# Reading a helical interface: a binder for a DUF305 domain

The target is a DUF305 domain-containing protein from Dyadobacter sp. 50-39, and the binder is a 66-residue minibinder. Everything here, from the structures to the changes in binding, is computed, and nothing has been measured in the laboratory.

Target sequence: MHEHAGHSQKNPFMAMMDTMMTKMEAAGGSISVETGFITQMIPHHEGAIAMANYQIKYGKSFVMIQLAKSILAEQTNELQKMKLWLVQAPEKSPAIDPTGFDKSMAQTMHLMMERMPDPTALTDTDHDFARIMIPHHQAAIDMAKAAISFSRDQQTSAFAKQIIASESIEVEQMSAFLNE

Starting binder sequence: DDDFDEFLQNFLAKLLQFYYILRRQDGIGPDDPRFRRIFRRIFRDMFPDSDPDDADRAFELFLRLL

## The site

The binder meets a surface built mostly from target helices. Its greasy patches include V63, I164, A165 and I169. Around them lie polar and charged residues: the acids E74, E170, E172 and E180, and the bases K145 and K161.

In the starting model, binder helix 1 lays F7, F11, L15 and F18 along the stretch from K161 to Q173, while K14 forms a salt bridge with E170. Helix 2 adds I38, I42 and M46, and two charged pairs: R41 with E172, and D45 with K145. So the interface mixes greasy packing with matched charges. Each variant below is compared with the current lead, which at first is the starting design.

## F18R

This variant makes one substitution, F18R, in binder helix 1, and it is predicted to impair binding. In the current lead, F18 packs against target residues I169, E172 and Q173. R18 keeps I169, gains a hydrogen bond to S70 and forms salt bridges with E74 and E170, but its packing on E172 and Q173 is gone, and neighbors F11 and K14 no longer pack on I169. The new charge pairs probably don't repay the loss of a large aromatic side chain. The starting design remains the current lead.

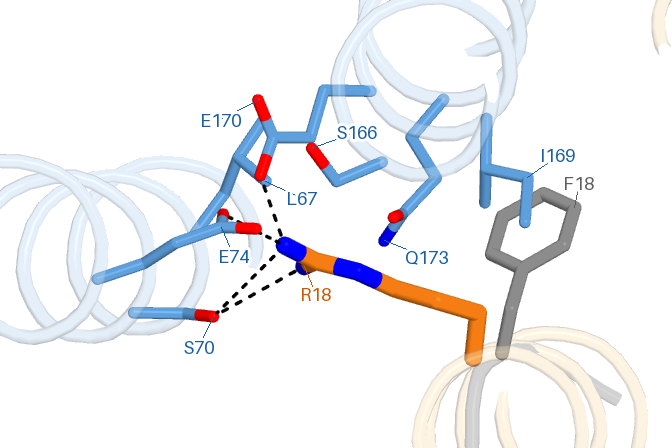
F18R, with the old side chain in gray, the new one in orange and target residues in blue, including S70, E74, I169, E170 and Q173; the old binder is laid onto the new pose. The close-ups each come from a single predicted structure, whose polar contacts are dashed; the text follows the consensus of the predictions, so the two can differ.

## F7I, D26H and M46I

Three substitutions arrive together: F7I and D26H in helix 1, and M46I in helix 2. The modelled interaction gets stronger. At position 7, isoleucine still packs on target K161 and Q162, but trades A165 for A158. D26 has no steady contact, whereas H26 packs on E180. I46 keeps M46's contacts with K161, I164 and A165. Nearby, binder N10 gains a hydrogen bond to Q162, while F47 and P48 lose their packing.

Removing an acid near E180 may help, but the three changes can't be separated. This variant becomes the current lead.

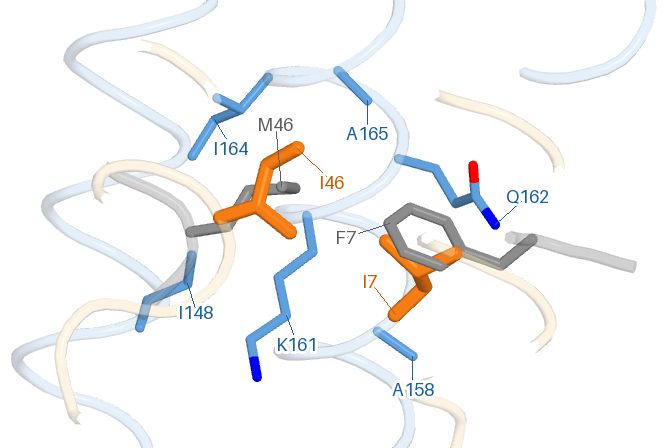
F7I and M46I beside target residues A158, K161, Q162, I164 and A165.

## D3S and D45Y

This variant combines D3S, near the start of helix 1, with D45Y in helix 2, and it ranks far lower in the predictions. D3 only grazes target A158, and S3 does little more, touching Q154 and A158 lightly. The larger change is at position 45. D45 packs on K145 and pairs with its positive charge; Y45 packs on K145 and I164 but has no charge to offer.

Losing that pairing is a plausible cause, although D3S may contribute. Extra contacts from K14, I21 and Q25 evidently don't compensate. The current lead is unchanged.

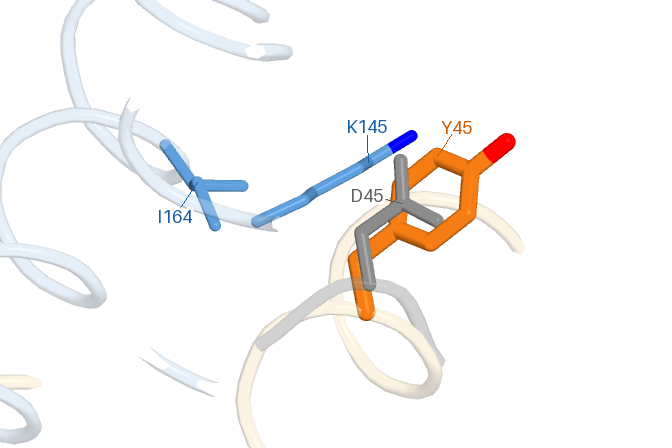
D45Y beside target residues K145 and I164.

## D1G and D45Y

Here D45Y returns with a different partner, D1G, in the loop at the binder's start. Again, binding is expected to be hurt badly. Neither D1 nor G1 has a steady contact with the target. Y45 repeats its earlier behavior, packing on K145 and I164 without the salt bridge, and K14 gains a hydrogen bond to S70.

Since D45Y is common to both variants, it becomes the stronger suspect, though it still hasn't been tested alone. The current lead stays in place.

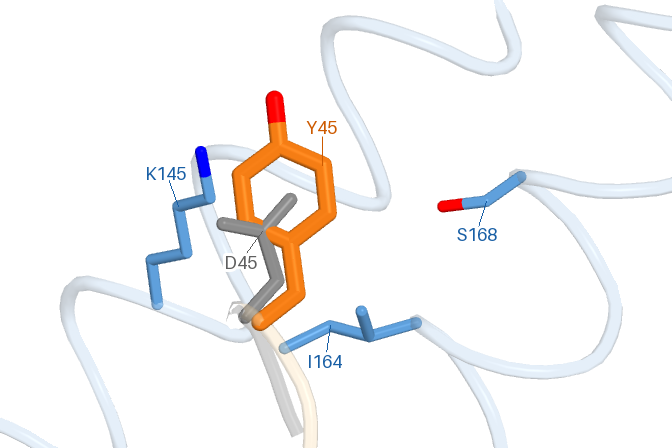
D45Y beside target residues K145, I164 and S168.

## I38H, D45Y and I46Q

All three substitutions, I38H, D45Y and I46Q, fall in helix 2, and together they are predicted to impair binding severely. In the current lead, I38 packs on target E172, D45 pairs with K145, and I46 packs on K161, I164 and A165. The variant's model doesn't settle on a reliable arrangement, so its new contacts can't be read.

One likely factor is that the changes strip out two greasy side chains and a useful negative charge at once. Their separate shares are unknown, and the current lead carries on.

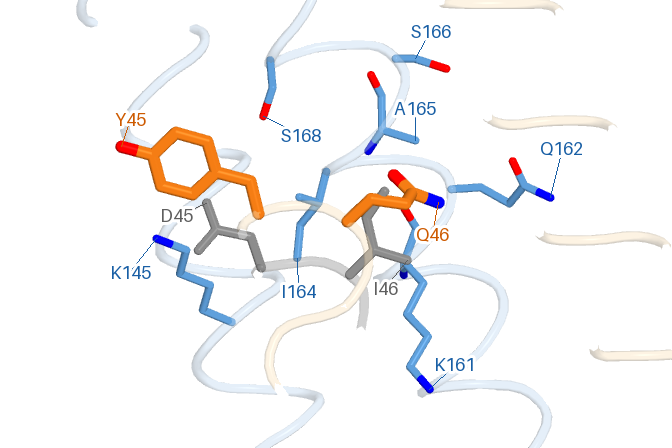
D45Y and I46Q near target residues K145, K161, I164 and A165, with the variant laid onto the earlier design's pose.

## D1K, R41S and D45M

This variant joins D1K in the opening loop to R41S and D45M in helix 2. It ranks lower than the current lead in the predictions. Position 1 has no steady contact before or after. R41 forms a salt bridge with target E172, and S41 makes no steady contact at all. D45 gives up its salt bridge with K145, and M45 packs on K145 and I164 instead. I42 gains packing on A165, and the backbone of I46 gains a hydrogen bond to K161.

The loss of two charge pairs probably outweighs these gains, but the variant can't say which pair matters more. The current lead doesn't change.

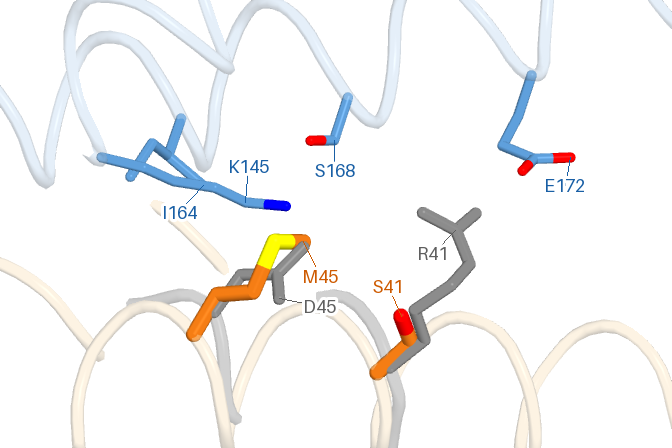
R41S and D45M beside target residues K145, I164, S168 and E172.

## E6D and F11R

Two helix 1 substitutions, E6D and F11R, come together here, and the modelled interaction gets much weaker. E6 has only a marginal contact with target Q162, and aspartate keeps its negative charge. F11 packs on I169, a greasy target residue. No dependable pose emerges for the variant, so what R11 does is unclear.

Swapping an aromatic side chain for a charged one opposite I169 is the likelier source of trouble, though E6D isn't ruled out. The current lead holds.

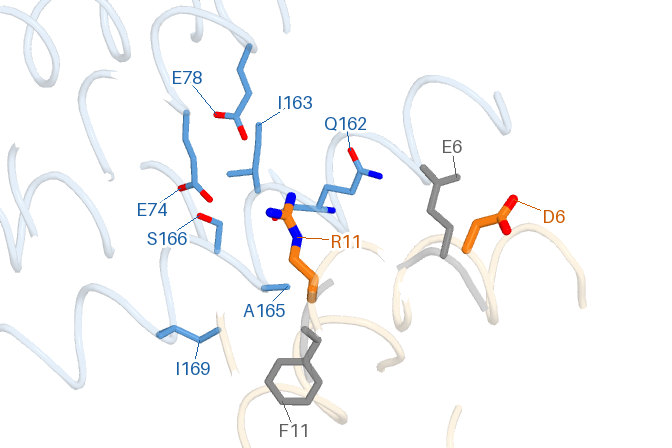
E6D and F11R near target residues E74, Q162, A165, S166 and I169.

## I7T

I7T is a single substitution in helix 1, and it is expected to hurt binding. I7 packs on target A158, K161 and Q162; T7 keeps only K161. Threonine is smaller and more polar than isoleucine, which probably leaves this part of the surface less well covered. Because nothing else changes, the predicted loss belongs to this position. I7 stays in the current lead.

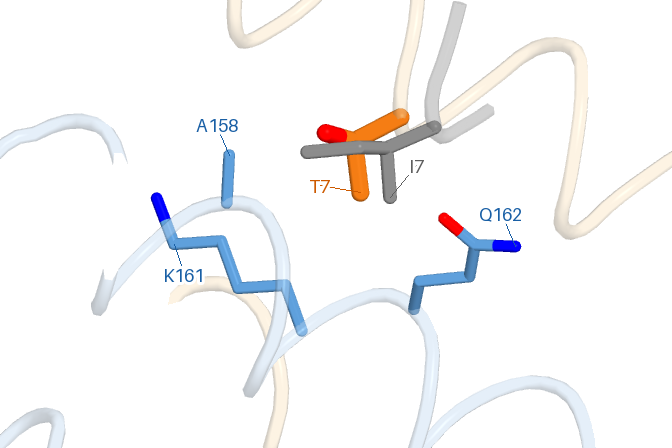
I7T beside target residues A158, K161 and Q162.

## Q25R and R44G

This variant pairs Q25R, near the end of helix 1, with R44G in helix 2, and it is predicted to improve binding. Q25 lies close to target V63 and E180 but engages them only weakly. R25 packs on V63 and forms a salt bridge with E180. Position 44 has no steady contact with the target as either arginine or glycine.

The new pairing of opposite charges offers a reasonable explanation, but R44G hasn't been tested separately. Both substitutions enter the current lead.

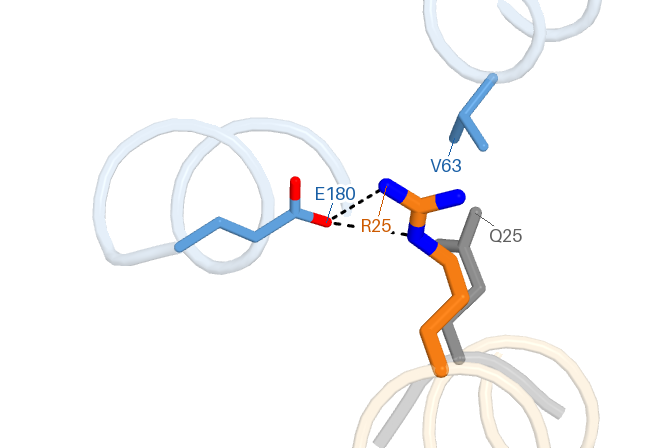
Q25R beside target residues V63 and E180.

## L15M

L15M, alone in the middle of helix 1, ranks higher in the predictions. Leucine and methionine both pack on target I169, and no other contact is seen to change. Both are greasy and similar in size, so the contacts don't explain the gain. The credit does belong to this substitution, as it is the only one made. M15 joins the current lead.

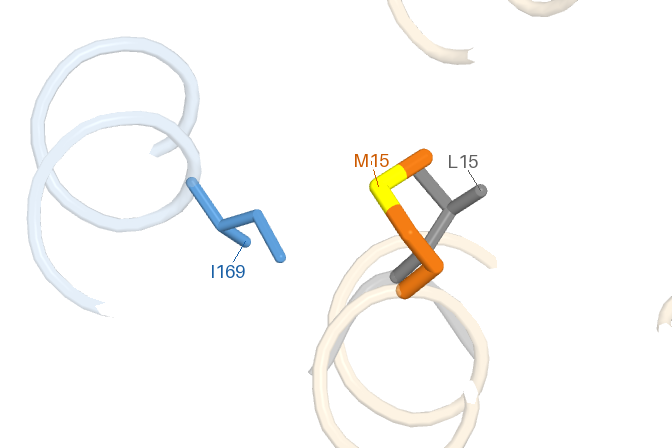
L15M beside target residue I169.

## Y20N

Y20N replaces an aromatic side chain in helix 1 with a small polar one, and predicted binding is essentially unchanged. Neither Y20 nor N20 has a steady contact with the target, which fits the flat result. The current lead keeps Y20.

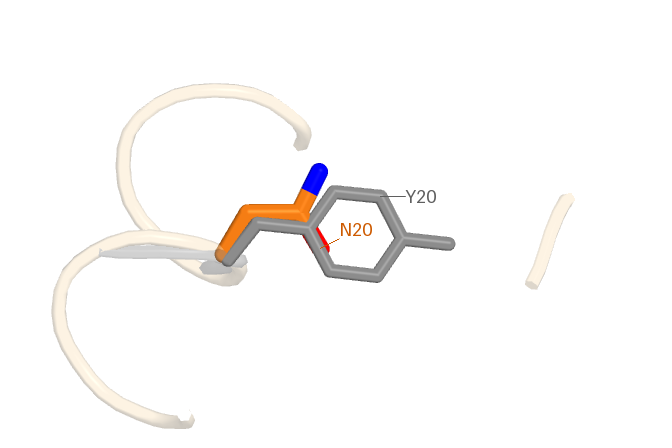
Y20N, with no target residue close enough to be drawn.

## F4R and R37D

F4R in helix 1 and R37D in helix 2 leave the modelled interaction about as strong as before. Both change the binder's charge, yet neither position has a steady target contact in either form. Binder N10 loses its hydrogen bond to S166, apparently at little cost. The current lead is retained.

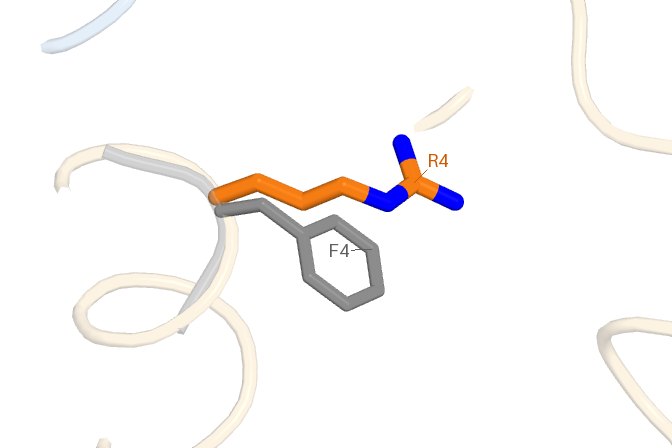
F4R, with no target residue close enough to be drawn.

## Q17N, P30A and E60D

This variant spreads its substitutions widely: Q17N in helix 1, P30A in a loop and E60D in helix 3. No real change in binding is predicted. None of the three positions steadily touches the target before or after. N10 again loses its hydrogen bond to S166, and K14 loses its packing on I169, but the ranking barely responds. The current lead remains as it was.

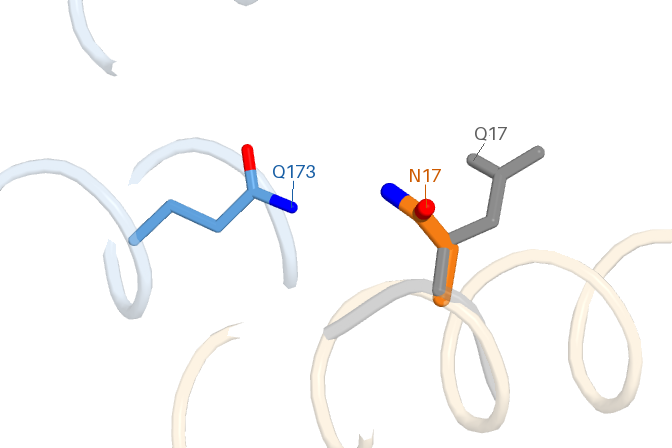
Q17N near target residue Q173.

## R24A

R24A removes a long, positively charged side chain from helix 1, with predicted binding holding level. R24 has no steady contact with the target, and neither does A24. Despite the acids on this target, a positive charge that doesn't reach one seems to add little. R24 stays in the current lead.

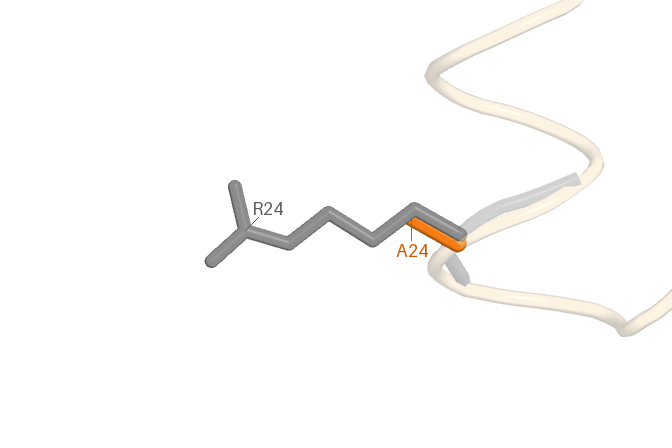
R24A, with no target residue close enough to be drawn.

## K14D, F18E and I42L

K14D and F18E in helix 1 join I42L in helix 2, and the combination is predicted to weaken binding greatly. In the current lead, K14 forms a salt bridge with target E74 and packs on S166 and I169. F18 packs on I169, E172 and Q173, and I42 on S168 and I169. The variant has no trustworthy pose, so its replacement contacts are unknown.

Placing two new acids near a target surface rich in glutamates probably causes repulsion, while I42L is a milder change. Their effects remain entangled, and the current lead stands.

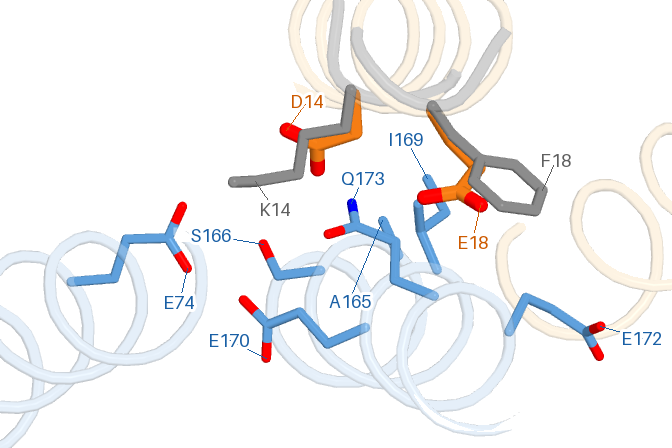
K14D and F18E near target residues E74, I169, E170, E172 and Q173, with the variant laid onto the earlier design's pose.

## The overall best design

The best design is the one that carries F7I, D26H, M46I, Q25R, R44G and L15M. It is predicted to bind far better than the starting design, and its modelled interface is confident.

Final binder sequence: DDDFDEILQNFLAKMLQFYYILRRRHGIGPDDPRFRRIFRRIFGDIFPDSDPDDADRAFELFLRLL

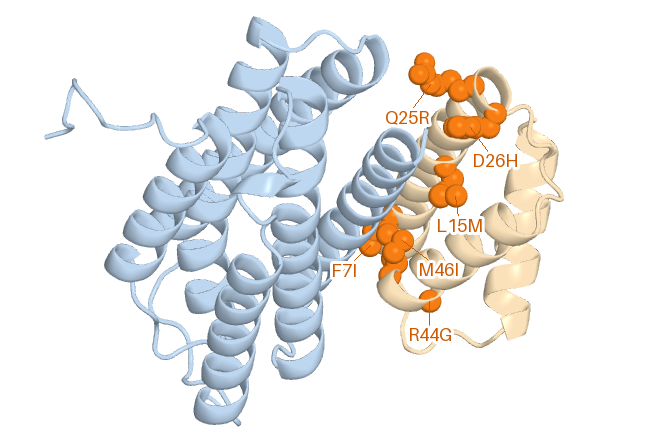
The whole final complex, with the target in pale blue, the binder in pale orange and the side chains that differ from the start as orange spheres.

## What this target wants from a binder

The predictions favor a greasy strip on helix 1 facing target residues A158 through Q173. Position 7 suits isoleucine better than threonine, and position 18 suits phenylalanine better than arginine; both comparisons are isolated. Methionine is preferred to leucine at position 15, for reasons the contacts don't reveal. Phenylalanine at 11 and isoleucine at 46 also look valuable, but their polar replacements were tested only in company.

Around that strip, charges should be matched. An acid at position 45 suits K145: every variant that replaces it ranks lower, always alongside other changes. Bases at 14, 25 and 41 can pair with E74, E180 and E172, although none of these pairs is tested in isolation.

What to avoid is a polar or charged side chain in place of greasy packing, even when it finds new partners, and probably new acids near the glutamates. Positions without steady target contact, such as 20 and 24, appear tolerant, so changes there are expected to matter less for binding.